The target is the molybdopterin synthase sulfur carrier subunit from Hyphomicrobiales.

Target sequence: MKIKYFAWVAEIIDKREEEIKVPEHVTDVKTLINFLCTMGGSYEAAFANRKQIKFAINQKISRSDSKITNNDEVAFFPPMTGG

Starting minibinder sequence: GAEEREQRRGVREAVLQFRQADRRFRAFLASGGSARLRQAFLDDLYILLFMLNLLDEPTRQAFYEAIRARFGEEAREPLAEVQAKRAAQ

Here is the predicted structure of the unmutated complex.
Amino acid sequence: MKIKYFAWVAEIIDKREEEIKVPEHVTDVKTLINFLCTMGGSYEAAFANRKQIKFAINQKISRSDSKITNNDEVAFFPPMTGG
Amino acid sequence: GAEEREQRRGVREAVLQFRQADRRFRAFLASGGSARLRQAFLDDLYILLFMLNLLDEPTRQAFYEAIRARFGEEAREPLAEVQAKRAAQ
Repeated sequence: MKIKYFAWVAEIIDKREEEIKVPEHVTDVKTLINFLCTMGGSYEAAFANRKQIKFAINQKISRSDSKITNNDEVAFFPPMTGG
Repeated sequence: GAEEREQRRGVREAVLQFRQADRRFRAFLASGGSARLRQAFLDDLYILLFMLNLLDEPTRQAFYEAIRARFGEEAREPLAEVQAKRAAQ
């Protein structure tokens, strides 16, 4: 699974992208975030307010219950800010 | 109707995101080409491109034209990538 991070999400995680193989129980964005948070404190910090984070699966904005596989690309980014 | 309002809402949000990417682009240009500011622009451009994938094709193409016209060379690779991946779906 390729994962991309944008804007302040990338700054907190200190990565712009990575490729990982996720366990079988990681089947949607929600379980993916839970798994990433087990990998280190930077992920916990970035996802502390996960309601403020948007997702794209294969470059299409998606919901947290959307299904994913290890062959997908997932992007995490903040919501749009006004002016 | 409700579909027209939803389409107009999506377009308004994309316009706001375009303006945010343009603000980053102006800062990048004013800096004389700062790599950090270039990356901030690219992040906001990719977010815009993800939003455009939810819009109807004529509207999405109009945004692609505006992106090419405004951001030029700096947008060529992101546009090519998104369009190629969309064509492969």

All structures and effects on binding described here are computed, not measured, and reflect how a structure prediction model judges the interface.

The first candidate combines p.Gln39Trp and p.Asn53Thr in the binder's second helix and comes out behind the starting design in the prediction. Originally, Gln39 rests against target Arg16 and Asn53 hydrogen-bonds to the backbone of target Gln59. The candidate cannot be placed reliably on the target, and neither swap can be blamed individually.

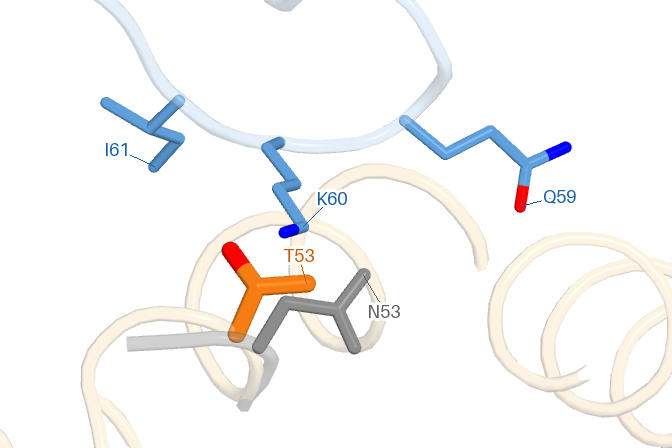
The p.Asn53Thr swap near target Gln59, Lys60 and Ile61, with the old side chain gray, the new one orange and target residues blue. Only one of the repeated predictions is pictured each time, with dashes for its possible hydrogen bonds; a bond that most other predictions lack is treated as absent in the text.

The swap p.Ala35Pro, also in helix 2, is predicted to be neutral. Neither alanine nor proline keeps in contact with the target, although binder Arg86 now approaches the similarly charged target Lys60. The starting design remains the incumbent.

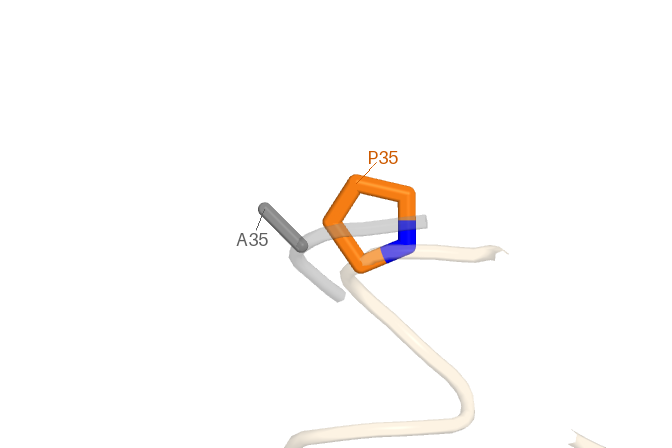
The p.Ala35Pro swap, with no target residue close enough to show.

With p.Asp43Glu, the prediction puts the candidate far behind. Binder Asp43, in helix 2, sits against target Phe6 and Ala7, hydrogen-bonds to the Ala7 backbone and forms a salt bridge with target Arg16. Glutamate retains the charge, yet the model finds no convincing arrangement for the complex. Its extra methylene probably carries the carboxylate past the spot where it can reach both backbone and arginine.

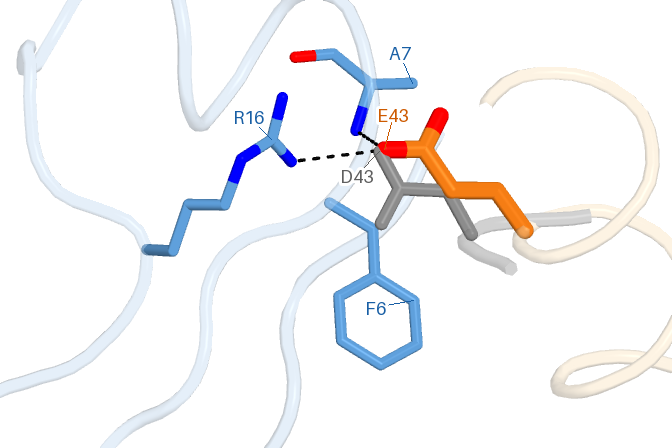
The p.Asp43Glu swap beside target Phe6, Ala7 and Arg16.

Reversing a charge in a binder loop, p.Asp56Arg is predicted to be beneficial. Neither side chain engages the target consistently, so the contacts do not explain the gain. This candidate becomes the incumbent.

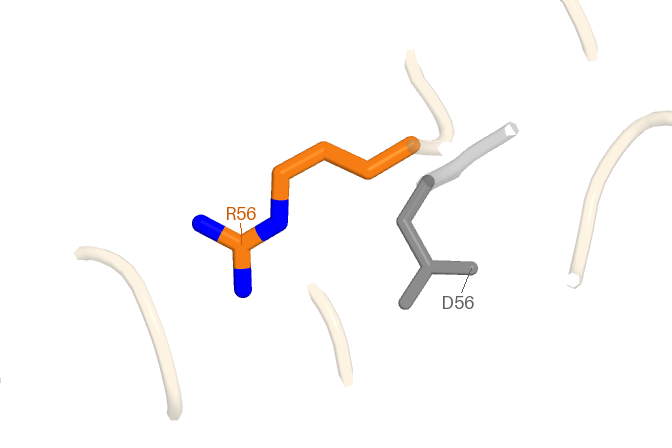
The p.Asp56Arg swap, with no target residue in range.

In helix 1, p.Glu13Leu comes out behind in the prediction. Both glutamate and leucine lie against target Met80, and binder Met51 now joins them. Leucine might seem the more natural partner for methionine, and the contacts give no clear reason for the setback.

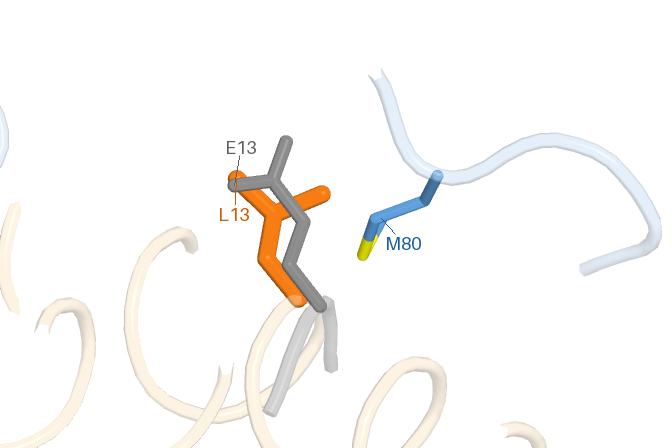
The p.Glu13Leu swap next to target Met80.

The prediction for p.Glu81Leu, in helix 4, is deleterious. Binder Glu81 forms a salt bridge with target Lys4, whereas leucine only grazes target Gln59. Binder Gln17 gains a contact with target Met80, but this apparently cannot make up for the lost charge pairing.

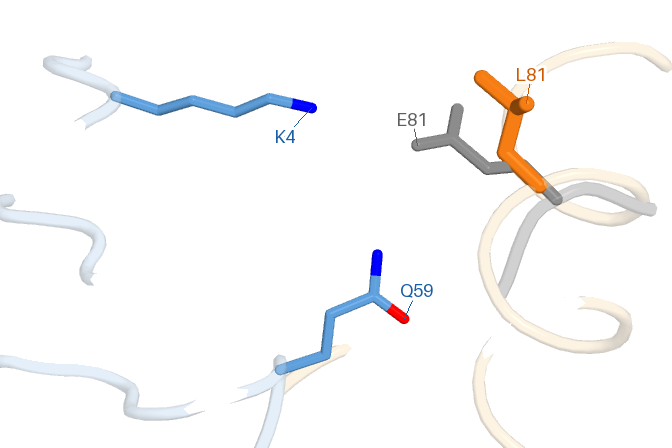
The p.Glu81Leu swap near target Lys4 and Gln59.

A candidate carrying p.Phe50Tyr and p.Val82Tyr falls far behind in the prediction. Binder Phe50, in helix 2, nestles among target Phe6, Ala56, Gln59, Ile61, Ala75 and Phe77. Tyrosine keeps these neighbors except Ile61, while binder position 82, in helix 4, merely brushes target Gln59 before and after. Placing a hydroxyl in a mostly nonpolar site may be costly, but the paired swaps leave the cause unresolved.

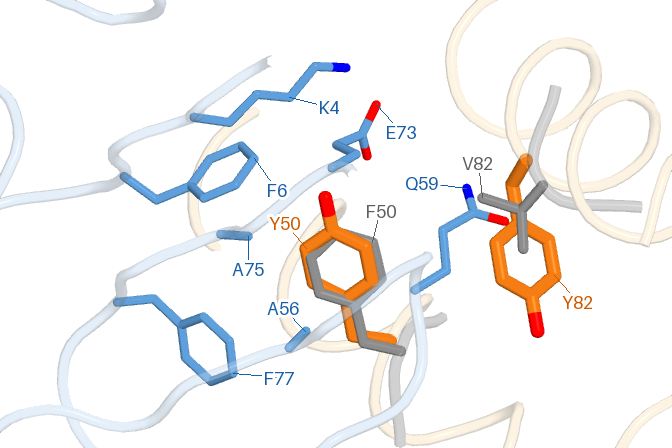
The p.Phe50Tyr and p.Val82Tyr swaps with target Lys4, Phe6, Ala56, Gln59, Glu73, Ala75 and Phe77.

On its own, p.Phe50Thr is predicted to be strongly deleterious. With the binder's ring replaced, no dependable docking position emerges. Small, polar threonine presumably cannot cover the broad hydrophobic patch on the target's strands.

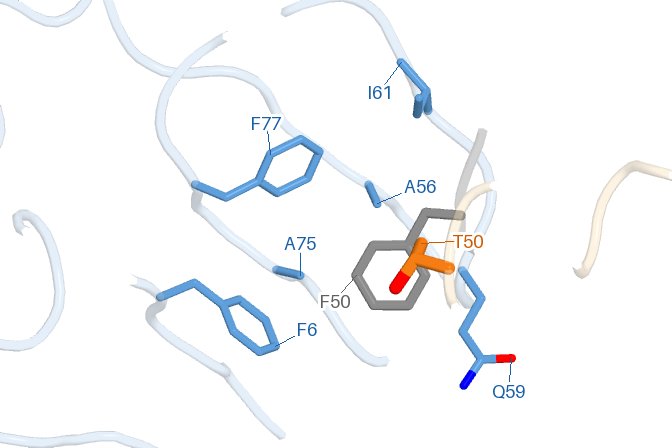
The p.Phe50Thr swap among target Phe6, Ala56, Gln59, Ile61, Ala75 and Phe77.

Together, p.Gly1Ser at the binder's N-terminus and p.Val11Ala in helix 1 come out ahead in the prediction. Neither position holds a contact with the target before or after, though binder Gln17 settles against target Met80. Alanine favors a helix more than valine does, which could help indirectly, but neither swap is tested alone. Both join Arg56 in the new incumbent.

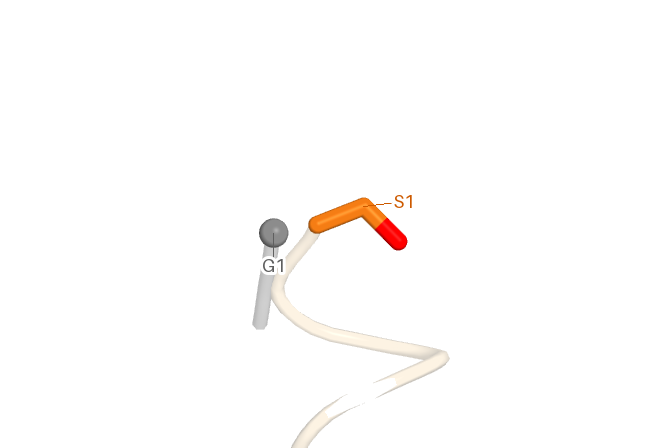
The p.Gly1Ser swap, with no target residue nearby.

The helix 2 swap p.Leu54Val is predicted to be strongly beneficial. In the incumbent, Leu54 leans on target Ile61; valine touches both Ile61 and Lys60. Elsewhere, the backbone of binder Phe50 gains a hydrogen bond to that of target Ile61, binder Asn53 meets target Lys60, and binder Gln20 bonds to the backbone of target Thr81. The shorter side chain plausibly lets the helix settle closer while preserving nonpolar contact. This candidate takes over as the incumbent.

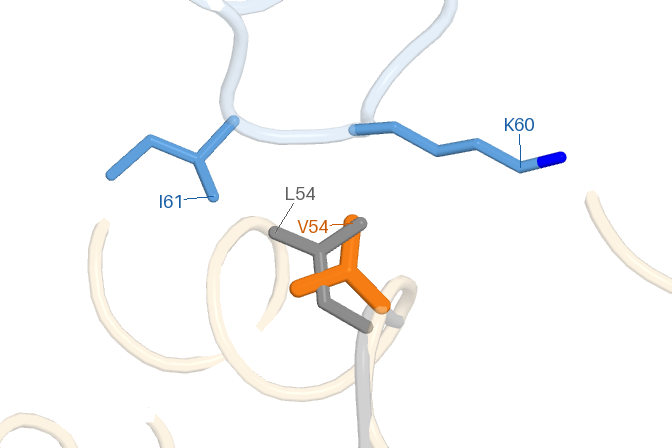
The p.Leu54Val swap against target Lys60 and Ile61.

Nearby in helix 2, p.Met51Lys comes out far behind in the prediction. Lysine touches target Ile61 as methionine does, but binder Gln20 loses its hydrogen bonds to target Thr81. A charged group is probably unwelcome beside this nonpolar surface and may shift the binder's seating.

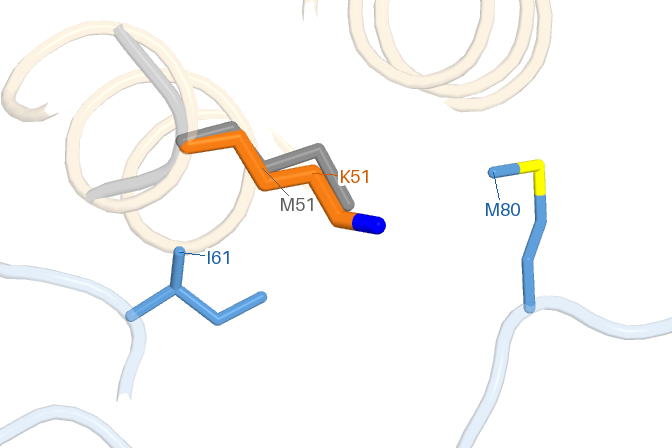
The p.Met51Lys swap near target Ile61 and Met80.

For p.Phe50Ser, the predicted effect is strongly deleterious. Serine keeps the backbone hydrogen bond to target Ile61 and touches Gln59 and Ile61, but gives up target Phe6, Ala56, Ala75 and Phe77. Binder Tyr46 picks up contacts with target Lys4, Gln59 and Glu73, while binder Gln20 and Asp43 lose their hydrogen bonds to target Thr81 and Ala7, respectively. As with threonine, the likely problem is an unfilled hydrophobic site.

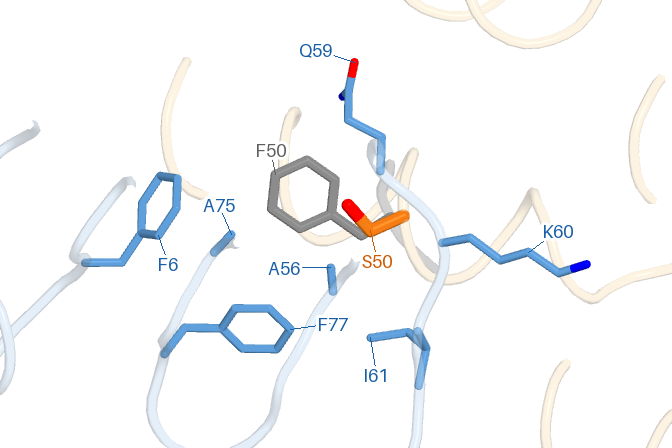
The p.Phe50Ser swap facing target Phe6, Ala56, Gln59, Lys60, Ile61, Ala75 and Phe77.

In helix 4, p.Gln83Leu is predicted to be deleterious. Neither residue has a lasting contact with the target, so the interface offers no explanation.

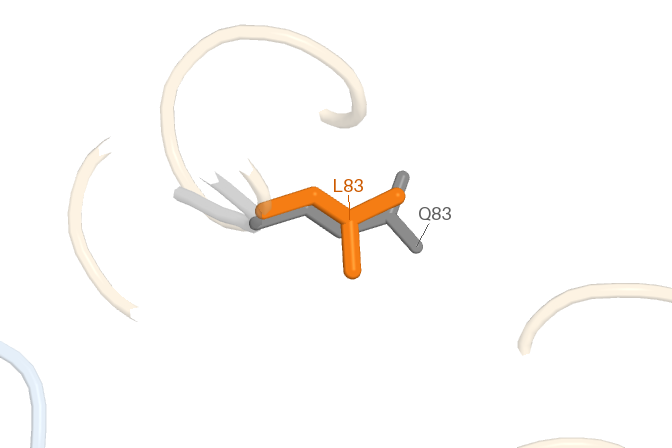
The p.Gln83Leu swap, with no target residue within reach.

The neighboring swap p.Val82Leu trails the incumbent in the prediction. Binder Val82 now rests on target Gln59, and leucine does too. Binder Gln89 gains a hydrogen bond to that glutamine, but binder Gln20 loses its bond to the backbone of target Thr81. The added bulk may nudge the binder enough to disturb another part of the interface.

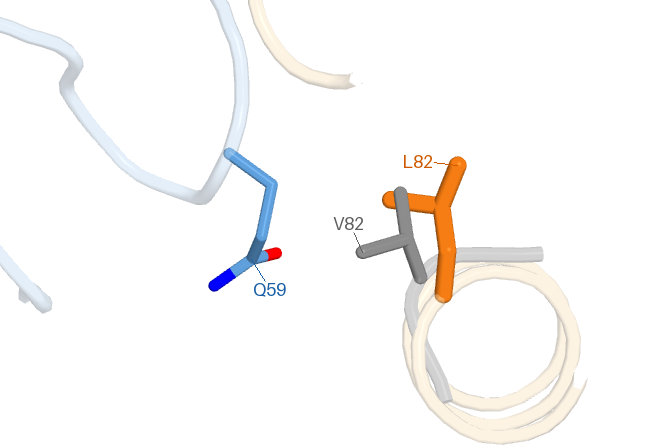
The p.Val82Leu swap beside target Gln59.

Combining p.Glu13Ile with p.Met51Val leaves the candidate behind in the prediction. Binder Glu13 only skims target Met80, which isoleucine meets more fully, and valine preserves Met51's contact with target Ile61. However, binder Leu16 leaves target Met80 as binder Ile47 reaches it, and binder Gln20 no longer hydrogen-bonds to target Thr81. This rearrangement may be the cost, though it cannot be assigned to either swap.

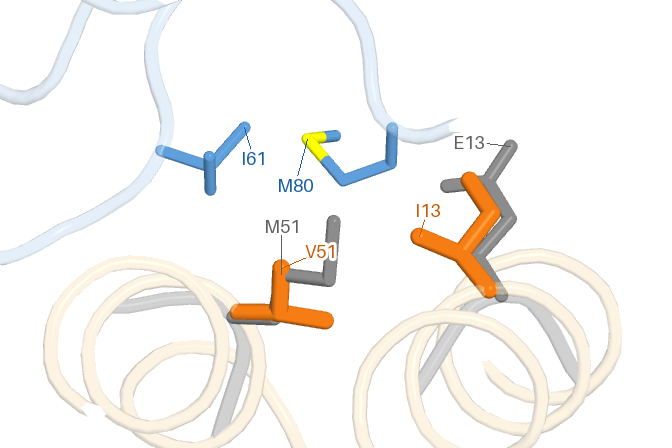
The p.Met51Val and p.Glu13Ile swaps near target Ile61 and Met80.

The prediction rates p.Gln20Arg, in helix 1, as deleterious. Binder Gln20 hydrogen-bonds to both the backbone and side chain of target Thr81; arginine makes only glancing contact with target Pro79, Met80 and Thr81. Glutamine's amide can both donate and accept hydrogen bonds, which seems to suit this site better than a longer side chain that only donates.

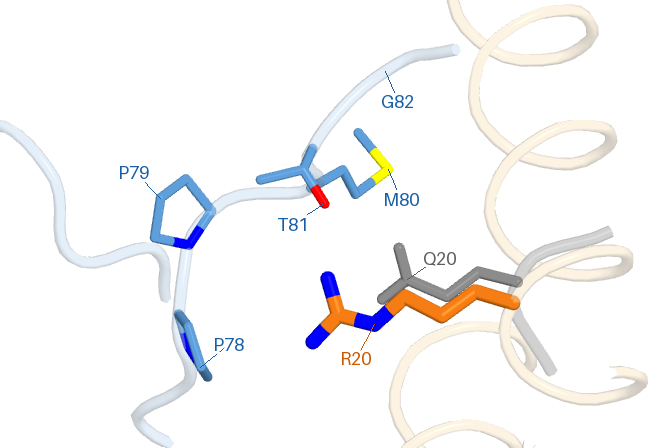
The p.Gln20Arg swap alongside target Pro78, Pro79, Met80, Thr81 and Gly82.

Paired, p.Gln39Tyr and p.Glu81Ala come out far behind in the prediction. The binder loses Gln39's contact with target Arg16 and Glu81's salt bridge with target Lys4, and neither replacement engages the target. Binder Gln20 also releases the backbone of target Thr81, and binder Asp43 stops resting on target Ala7. The lost salt bridge echoes p.Glu81Leu, but each swap's share is unknown.

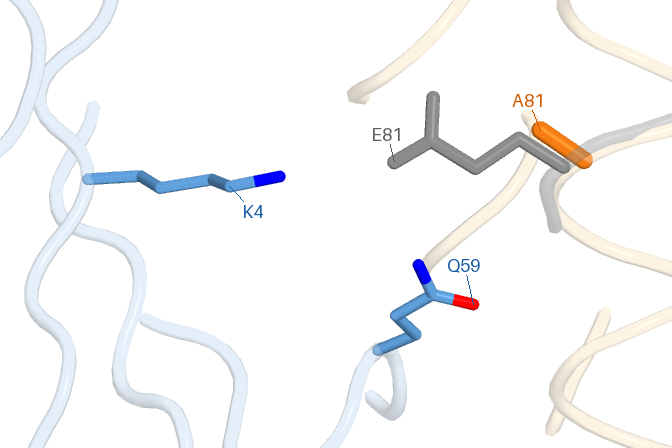
The p.Glu81Ala swap near target Lys4 and Gln59.

The best design overall carries p.Gly1Ser, p.Val11Ala, p.Leu54Val and p.Asp56Arg. It comes out far ahead of the starting design in the prediction, with a confidently modelled interface.

Final sequence: SAEEREQRRGAREAVLQFRQADRRFRAFLASGGSARLRQAFLDDLYILLFMLNVLREPTRQAFYEAIRARFGEEAREPLAEVQAKRAAQ

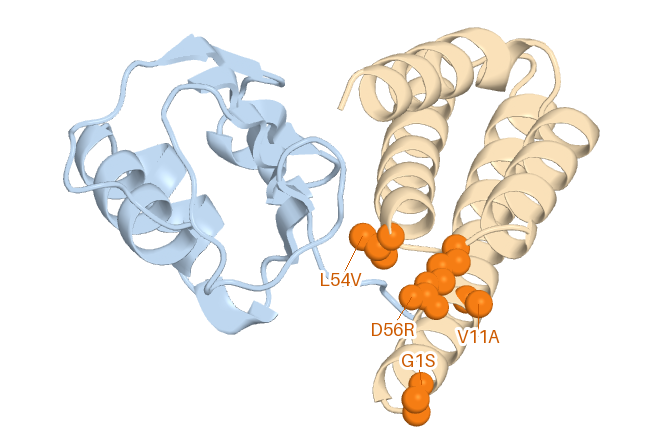
The final complex, with the target pale blue, the binder pale orange and side chains that differ from the start as orange spheres.

Against this target, the predictions favor an interface centered on binder helix 2. Position 50 calls for phenylalanine to cover the patch around target Phe6, Ala56, Ala75 and Phe77, with binder Tyr46 and Ile47 alongside. Position 43 prefers short, acidic aspartate for target Arg16 and the Ala7 backbone. Beside target Ile61, methionine suits binder position 51 and compact valine suits position 54, while binder Asn53 bonds to the backbone of target Gln59.

On the flanks, the favored binder has Leu16 and Gln17 against target Met80, the Gln20 amide at target Thr81, and Val82 at target Gln59. Binder Glu81 and Lys85 supply charges complementary to target Lys4 and Glu73, respectively.

The predictions disfavor small polar residues at binder position 50, a longer acid at 43, lysine at 51, arginine at 20, extra bulk at 82 and loss of the acid at 81. They also discourage adding hydrophobic side chains indiscriminately, as leucine at binder positions 13 and 83 shows.